# Side-chain substitutions in a nanobody against a transglutaminase-like protein

The target is a transglutaminase-like domain-containing protein from Pseudomonadota, and the sequence used may represent a single domain. The site consists of helices and adjoining loops that present both charged and nonpolar side chains.

Target sequence: MKRLLCFLAALLPTLAGADTVEVCYNYGCNVAAEVTFSATQLAPVEAQLRRAGEASSERLILAEVLGRLYRLAGTQTPIWRDKGGNSEDDEVEGRMDCIDHSTTTTHFLELLQARGWLRFHRVLPRQMRRRGLIFEHWTAIVESRDDGERFAVDSWFFDHGDPAAIIPLADWQDGHDPDIRHRVAEAIQEQMERQVTQ

The binder is a 122-residue nanobody that meets this surface with its three CDR loops and part of its framework.

Starting sequence: EVQLQASGGGFVQPGGSLRLSCAASGATVDDANAGWFRQAPGKEREFVSAISLGPGGYHYYADSVKGRFTISRDNSKNTVYLQMNSLRAEDTATYYCAWGVGSPSGRGYDYWGQGTQVTVSS

Co-folded model of the target and the binder:
């Protein structure tokens, strides 16, 4: 019996190349398109996530990183036109419902986890809640590695390229939706700060 | 270190045409998009058009300009253009170009030009 001892070099090559992920759109993953993120596009994502010092700061950075990954995907797919919620983008190519968002966000989270960039959380399967008798709503899920607390990672509420909502899963299951007015004000403030170089 | 120079604005009569240019220096343009926004006095800045600089080649228009404006790019000059036809008084604004991994809200555009004035008046 030959035992080939696999001499994987102690220095496994870092995967510095591109990644491909599947992006869902046009409601219910009716379109599943491949998106490629180049090494140049992913370098800032890694740099941002490396700044996290604990689970709470990782969630803040992750919300912004997910917005960035969506904006990158919008250069390769029609999802650029997606609006928060469903009611404002009927019949628009690139529209996304909660199944599209939860599936696509889970794929983005899995990319980050596979790269080792989620140091304080692990990705779990997405979950559904039912609102009233007729509306199912889905979210991506992360779990804190240090205390096991779970968070909904829900990109459905806001417009294309905005930071995702990340809230405790129990609050999400109880129907506690993010404050859209406050989030829009934060987005405007951040944009103004980035535009002004002094 | 990207600097954007927007140019090509001016005065034009209704129904006329102008071509705006946005020349980038110091940029690599892979995997980003370039956008045009406008702001009239007393109004909020609004999205006009964007062009993907990555493999998909997508370009986008606000409903108010669709069919009248055309965005394009010249890779050899690192320049994005906005051809504006059938101009109307309501197109009067300062036009800004922007560069980055942006969205229609302007989020993600890291670099902005100084703007160029377009005035449509009889």
């Amino acid at each position: 019996m030959k035992r080939l001892l696999c001499f994987l070099a102690a220095l496994l090559p870092t995967l510095a190349g591109a990644d491909t992920v599947e992006v869902c759109y046009n409601y219910g993953c009716n379109v599943a398109a491949e998106v490629t993120f180049s090494a140049t596009q992913l370098a800032p994502v890694e740099a941002q996530l490396r700044r996290a010092g604990e689970a709470s700061s990782e969630r803040l950075i992750l919300a912004e990183v997910l917005g960035r990954l969506y904006r990158l995907a919008g250069t390769q797919t029609p999802i650029w036109r997606d609006k928060g919620g469903n009611s404002e983008d009927d019949e628009v190519e690139g529209r996304m419902d909660c199944i599209d968002h939860s599936t696509t966000t889970t794929h983005f989270l899995e990319l980050l986890q596979a790269r080792g960039w989620l140091r304080f959380h692990r990705v779990l399967p997405r979950q559904m809640r039912r609102r009233g008798l007729i509306f199912e709503h889905w979210t991506a899920i992360v779990e804190s590695r240090d205390d096991g607390e779970r968070f909904a990672v829900d990109s459905w509420f806001f417009d294309h390229g905005d930071p995702a909502a990340i809230i405790p899963l129990a609050d999400w299951q109880d129907g506690h939706d993010p404050d859209i007015r406050h989030r829009v004000a934060e987005a405007i403030q951040e944009q103004m700060e980035r535009q002004v170089t002094q | 270190e990207v600097q954007l120079q927007a140019s090509g604005g001016g005065f034009v009569q209704p129904g006329g045409s102008l071509r705006l240019s946005c020349a980038a220096s110091g940029a690599t343009v892979d995997d980003a998009n370039a956008g045009w926004f406008r702001q009239a006095p007393g109004k909020e800045r609004e999205f006009v058009s964007a062009i993907s600089l990555g493999p998909g080649g997508y370009h986008y228009y606000a409903d108010s300009v669709k069919g009248r404006f055309t965005i394009s790019r010249d890779n050899s000059k690192n320049t994005v253009y906005l051809q504006m036809n059938s101009l109307r008084a309501e197109d009067t604004a300062t036009y800004y170009c922007a560069w980055g991994v942006g969205s229609p809200s302007g989020r993600g555009y890291d670099y902005w030009g100084q703007g160029t004035q377009v005035t449509v008046s009889s």

Residues are numbered sequentially along each chain, without an antibody numbering scheme. All structures and effects on binding described here are computed, and none has been measured in a laboratory. Each mutant is compared with the parent, meaning the best design up to that point.

## Asn33→Ile

With Asn33→Ile in CDR1, the modelled interaction gets stronger. The asparagine only grazes the target's Thr75, whereas isoleucine rests against both Thr75 and Trp80. A branched hydrocarbon probably suits the threonine methyl group and the indole ring better than a polar amide does. Although the binder's Asp31 loses its hydrogen bond to target Ser38, this mutant becomes the parent.

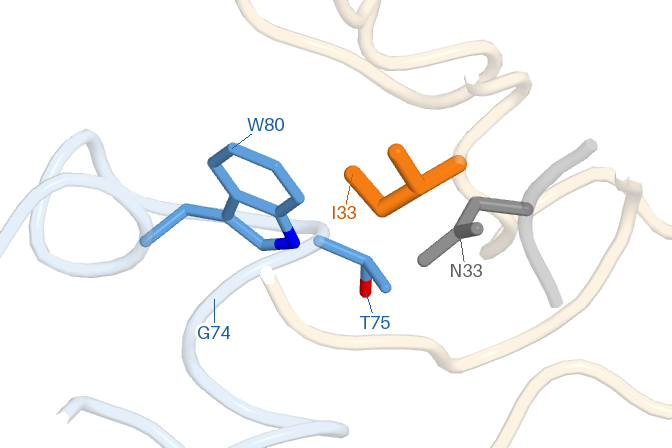
Binder Asn33→Ile is shown near target Gly74, Thr75 and Trp80, with the old side chain gray, the new one orange and target residues blue. Dashes in these pictures mark polar contacts in a single prediction; the description keeps to bonds found in a majority of the models.

## Ser103→Ala + Ser105→Thr

The CDR3 pair Ser103→Ala + Ser105→Thr comes out far behind in the prediction. In the parent, Ser103 lies against target Arg71 and His160, and Ser105 brushes target Asp162. The mutant cannot be placed reliably on the target. Removing a hydroxyl or adding a branch might disturb the loop, but neither substitution can be blamed individually. Both are discarded.

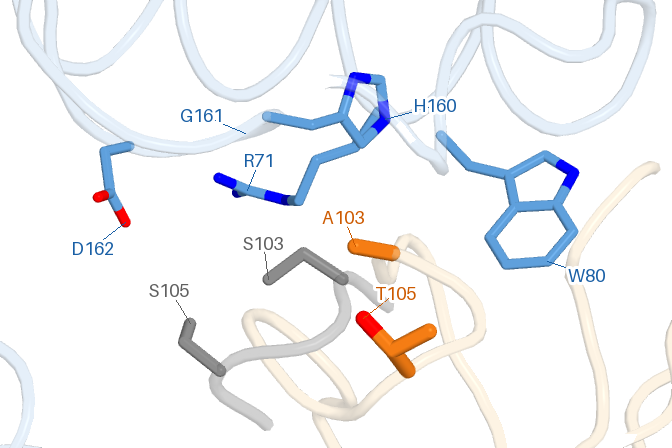
Binder Ser103→Ala + Ser105→Thr appears with target Arg71, Trp80, His160, Gly161 and Asp162.

## Ser105→Asp

Ser105→Asp is far inferior by the score. The serine's light contact with target Asp162 gives way to a complex with no dependable geometry. Repulsion between the carboxylates is conceivable, but the loop may simply need serine's small, neutral, polar side chain. Ser105 stays.

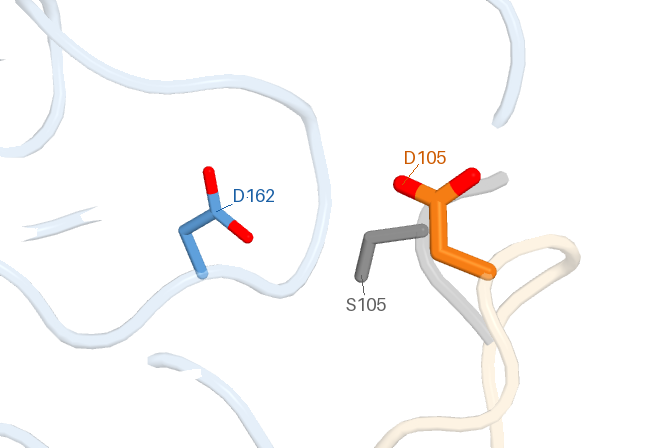
Binder Ser105→Asp is drawn beside target Asp162.

## Asp31→Ala

Asp31→Ala in CDR1 makes the modelled interaction much weaker. The aspartate only skims target Gln41, Thr75 and Gln76, yet without it the position of the nanobody becomes uncertain. Such faint contacts do not explain so large an effect, and the parent is kept.

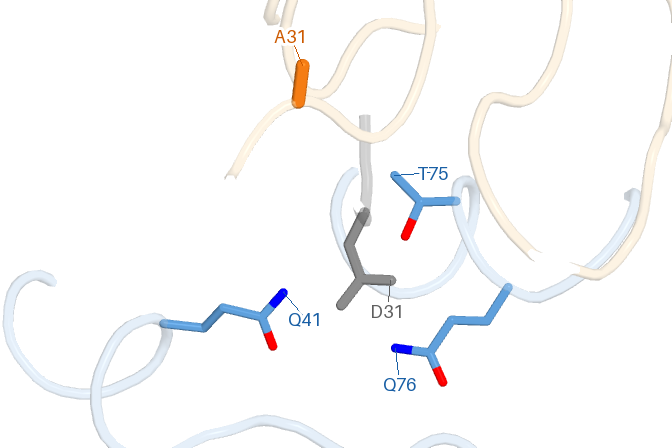
Binder Asp31→Ala is shown near target Gln41, Thr75 and Gln76, with the mutant laid onto the parent's pose.

## Tyr58→Phe + Arg107→Tyr

The double mutant Tyr58→Phe + Arg107→Tyr comes out ahead in the prediction. In CDR2, Tyr58 lies against target Thr77 and Pro78, while Phe58 meets Thr75 and Trp80. In CDR3, Arg107 forms salt bridges with target Glu64 and Asp162 but sits close to the like charge of target Arg71. Tyr107 avoids that repulsion, hydrogen-bonds to Glu64 and lays its ring against target Pro163, Val184 and Ile188.

The nanobody also shifts. Its Tyr60 gains a hydrogen bond to target Arg81, its Tyr96 reaches target Met192, and its Asp110 backbone bonds to target Gln191. This comparison cannot divide the credit between the substitutions, and both pass into the new parent.

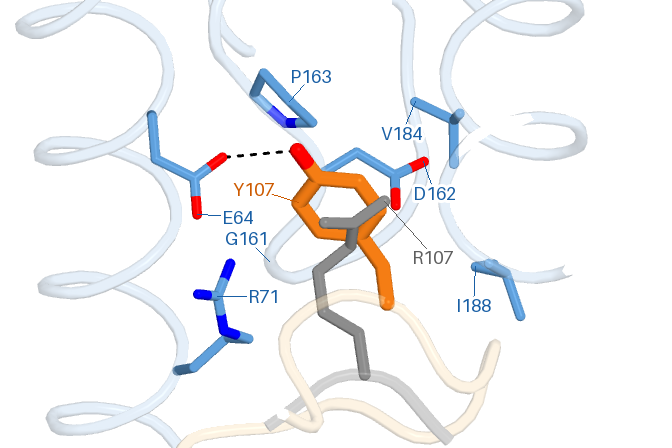
Binder Arg107→Tyr is shown among target Glu64, Arg71, Gly161, Asp162, Pro163, Val184 and Ile188.

## Ser105→Met

Ser105→Met leaves the design far behind in the prediction. Serine lightly touches target Asp162 and Ile188, whereas the longer methionine reaches target Val184. The nanobody moves, making new contacts but separating its Asp31, Ile33 and Arg45 from target Gln41, Trp80 and Met192, respectively. The added nonpolar contact apparently cannot compensate for the rearrangement, and the substitution is dropped.

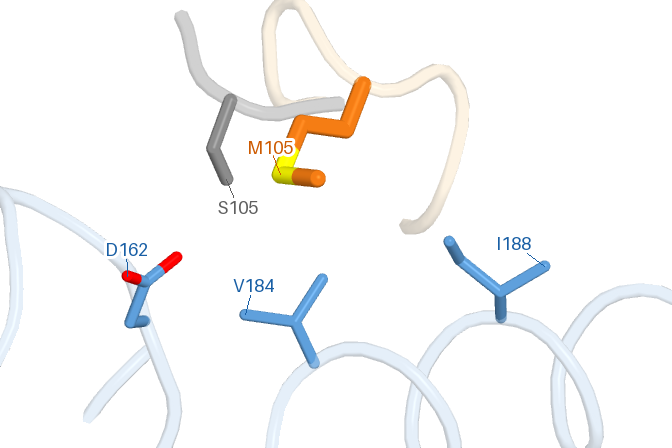
Binder Ser105→Met appears with target Asp162, Val184 and Ile188.

## Gly106→Val

The modelled interaction becomes much weaker with Gly106→Val. This CDR3 glycine makes only glancing contact with target Ile188, and the valine mutant has no trustworthy placement. Glycine needs little room and permits backbone angles that are difficult for other residues, and either property could matter here. The parent is unchanged.

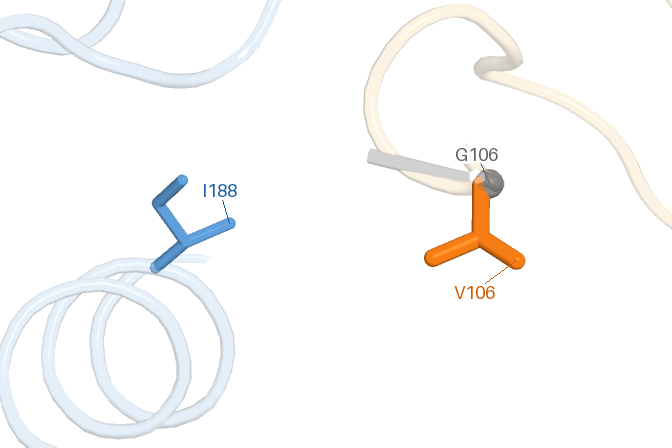
Binder Gly106→Val is drawn next to target Ile188.

## Ser105→Ala

By the score, Ser105→Ala is greatly inferior. Alanine keeps no consistent contact with the target, where serine brushes Asp162 and Ile188. The nanobody shifts, and despite a new salt bridge from its Asp110 to target Arg68, its Asp31, Ile33 and Arg45 lose the same partners as in the methionine mutant.

Since smaller, larger and acidic replacements all fare badly, neither bulk nor charge alone accounts for the pattern. The serine hydroxyl may help to organize CDR3, and Ser105 is retained.

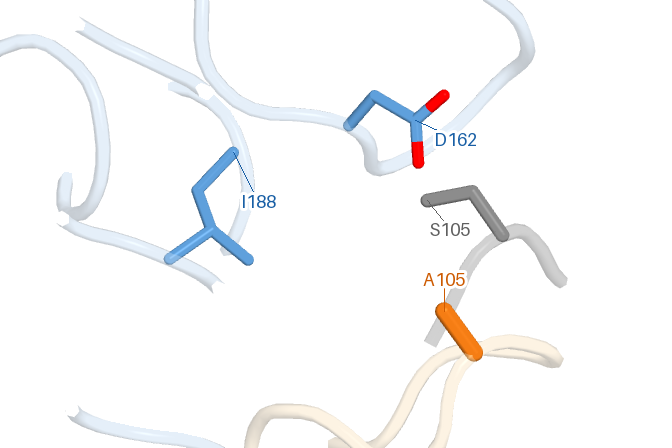
Binder Ser105→Ala is shown near target Asp162 and Ile188.

## Tyr107→Arg

The reversion Tyr107→Arg weakens the modelled interaction. Arginine restores the salt bridges to target Glu64 and Asp162 and still meets Pro163, but gives up the ring's contacts with Val184 and Ile188. The binder's Tyr96, Asp110 and Trp112 also lose contacts with target Gln191 or Met192.

Because Phe58 is unchanged, this mutant isolates the advantage of Tyr107, which stays. Covering nonpolar surface while still bonding to Glu64 seems more valuable here than pairing charges.

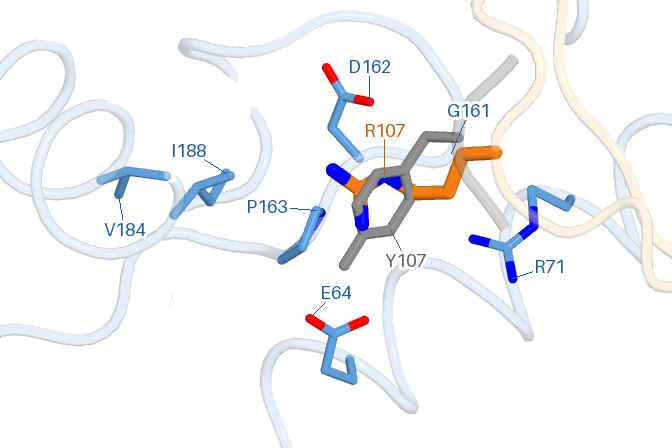
Binder Tyr107→Arg is shown among target Glu64, Arg71, Gly161, Asp162, Pro163, Val184 and Ile188.

## Gly106→Leu

Gly106→Leu falls far behind the parent in the prediction. In place of glycine's faint contact with target Ile188, there is no reliable arrangement of the complex. Leucine branches farther from the backbone than valine yet also fares badly, suggesting a need for glycine's size or flexibility. The glycine is kept.

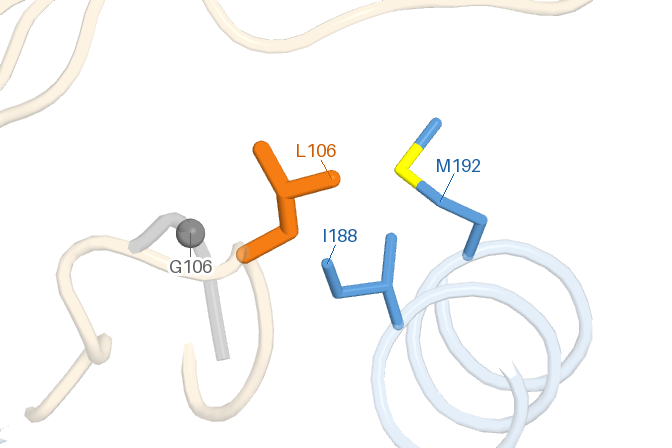
Binder Gly106→Leu appears with target Ile188 and Met192.

## Gly102→Val

Gly102→Val, also in CDR3, gives a much weaker modelled interaction. The glycine just reaches target Arg71 and Trp80, and with valine the nanobody finds no convincing position. A branched side chain may crowd these residues or distort the loop. The mutant is set aside.

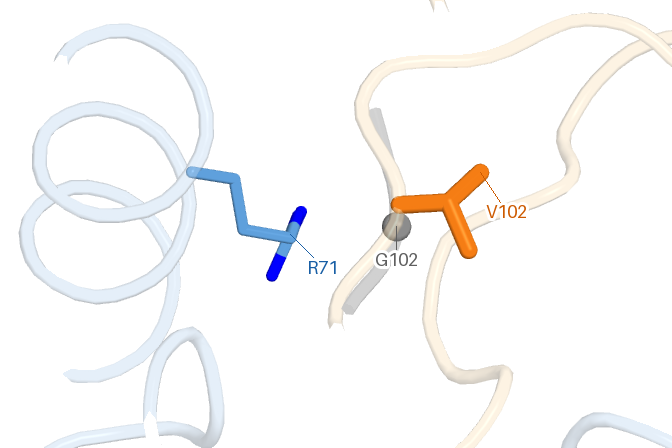
Binder Gly102→Val is drawn beside target Arg71.

## Asp31→Arg

Asp31→Arg scores as markedly inferior. In the current parent, aspartate rests against target Thr40 and Gln41, while arginine only skirts target Thr36, Gln41, Thr75 and Gln76. Some contacts form elsewhere, but the binder's Phe58 leaves target Thr75 and Trp80, and its Tyr60 loses the bond to target Arg81. Together with the alanine result, this suggests that a short acidic side chain helps to seat CDR1. Asp31 remains.

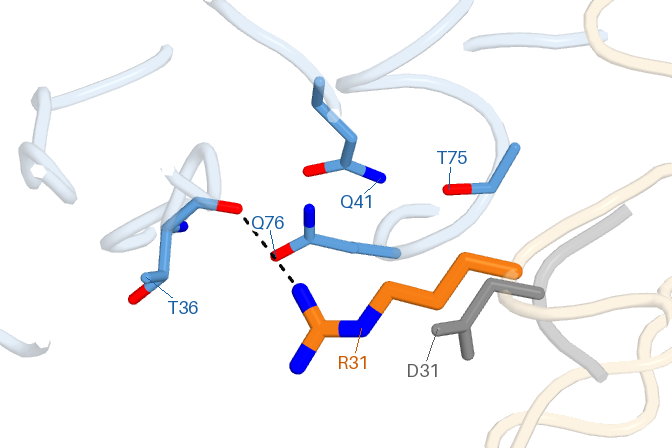
Binder Asp31→Arg is shown near target Thr36, Gln41, Thr75 and Gln76, with the parent laid onto the mutant's pose.

## Tyr111→His

Tyr111→His in CDR3 comes out about level in the prediction. Either ring makes only marginal contact with target Gln191 and Gln195, although the mutant adds a hydrogen bond from the binder's Asp110 backbone to Gln195. The position appears peripheral, and the parent keeps its tyrosine.

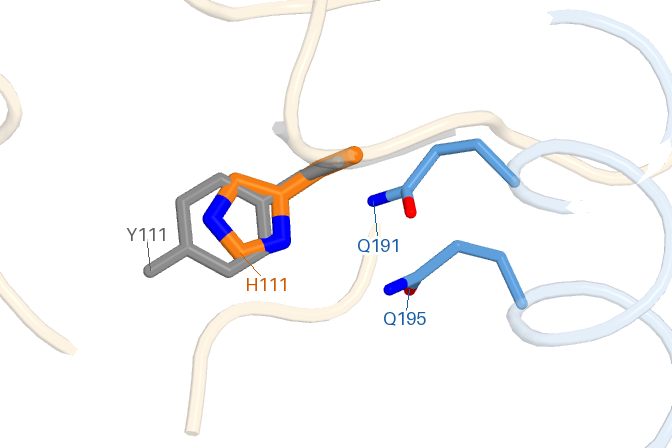
Binder Tyr111→His appears with target Gln191 and Gln195.

## Ile33→Tyr

With Ile33→Tyr, the modelled interaction gets far weaker. Isoleucine contacts target Thr75 and Trp80. Tyrosine stays against Thr75 and hydrogen-bonds to the target backbone at Gly74 and Thr75, but loses Trp80. The binder's Phe47 also leaves Trp80, and its Tyr60 and Asp63 lose their polar links to target Arg81.

The new hydrogen bonds do not offset these changes. Compared with both asparagine and tyrosine, a medium-sized nonpolar residue seems the better fit, so Ile33 stays.

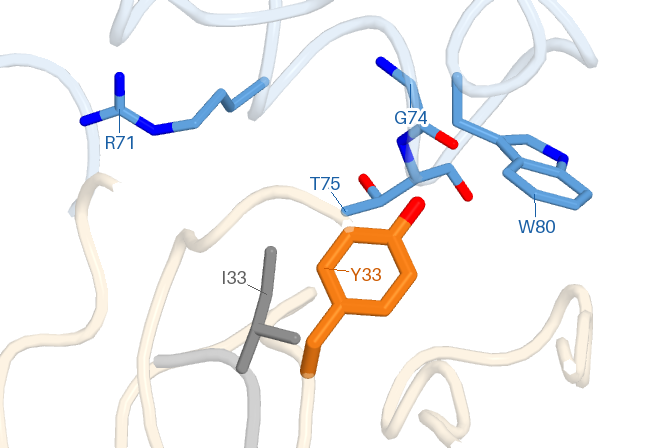
Binder Ile33→Tyr is shown near target Arg71, Gly74, Thr75 and Trp80.

## Phe58→Ser

Phe58→Ser is superior by the score. The ring's contacts with target Thr75 and Trp80 are replaced by a hydrogen bond to the Thr75 backbone. The binder's Ser52 now meets Thr75, and its Ser103 settles against target His160 and bonds to that residue's backbone. Meanwhile, binder Ile33 and Ala50 lose Trp80, and binder Tyr60 loses its bond to target Arg81.

A small polar residue may let CDR2 sit closer than an aromatic ring allows. This substitution is carried forward.

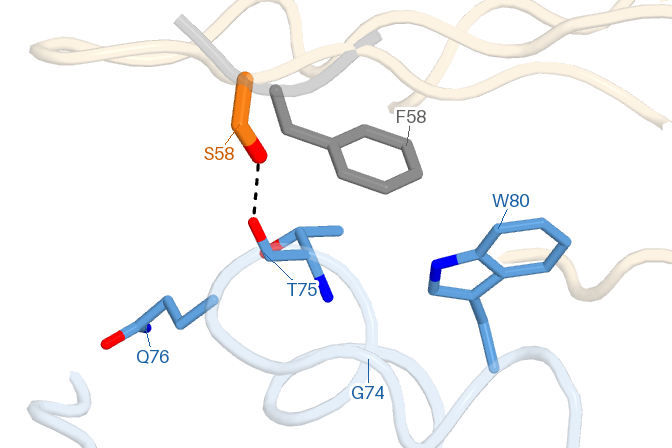
Binder Phe58→Ser is drawn with target Gly74, Thr75, Gln76 and Trp80.

## The resulting design

The best design carries Asn33→Ile + Tyr58→Ser + Arg107→Tyr relative to the start. It comes out far ahead of the starting nanobody in the prediction, and its interface is modelled with confidence.

Final sequence: EVQLQASGGGFVQPGGSLRLSCAASGATVDDAIAGWFRQAPGKEREFVSAISLGPGGSHYYADSVKGRFTISRDNSKNTVYLQMNSLRAEDTATYYCAWGVGSPSGYGYDYWGQGTQVTVSS

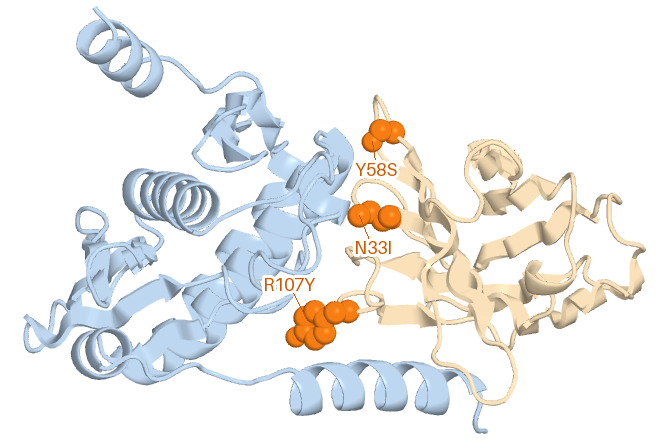
The whole complex is shown with the target pale blue, the binder pale orange and side chains that differ from the start as orange spheres.

## What the target wants from a binder

The predictions favor tyrosine at binder position 107, where one side chain can bond to target Glu64 and cover Pro163, Val184 and Ile188. Around target Thr75, they favor a medium-sized nonpolar residue at binder position 33 and a small hydrogen-bonding one at 58.

The rest of the modelled interface is broad. Binder Phe47, Tyr60 and Pro104 lie against target Trp80, binder Asp63 pairs with target Arg81, and binder Val101 and Ser103 bond to target Arg71 and His160, respectively. Framework residues Arg45, Tyr96, Trp112 and Gln114 line the target helix from Gln191 to Val196. Most of these positions are not varied, so their individual importance is unknown.

The predictions also favor keeping the binder's Asp31, Gly102, Ser105 and Gly106, whose modest contacts understate their sensitivity, while position 111 accepts histidine or tyrosine. They argue against bulky residues at the two glycines, tyrosine at 33, and giving up the aromatic ring at 107 for salt bridges.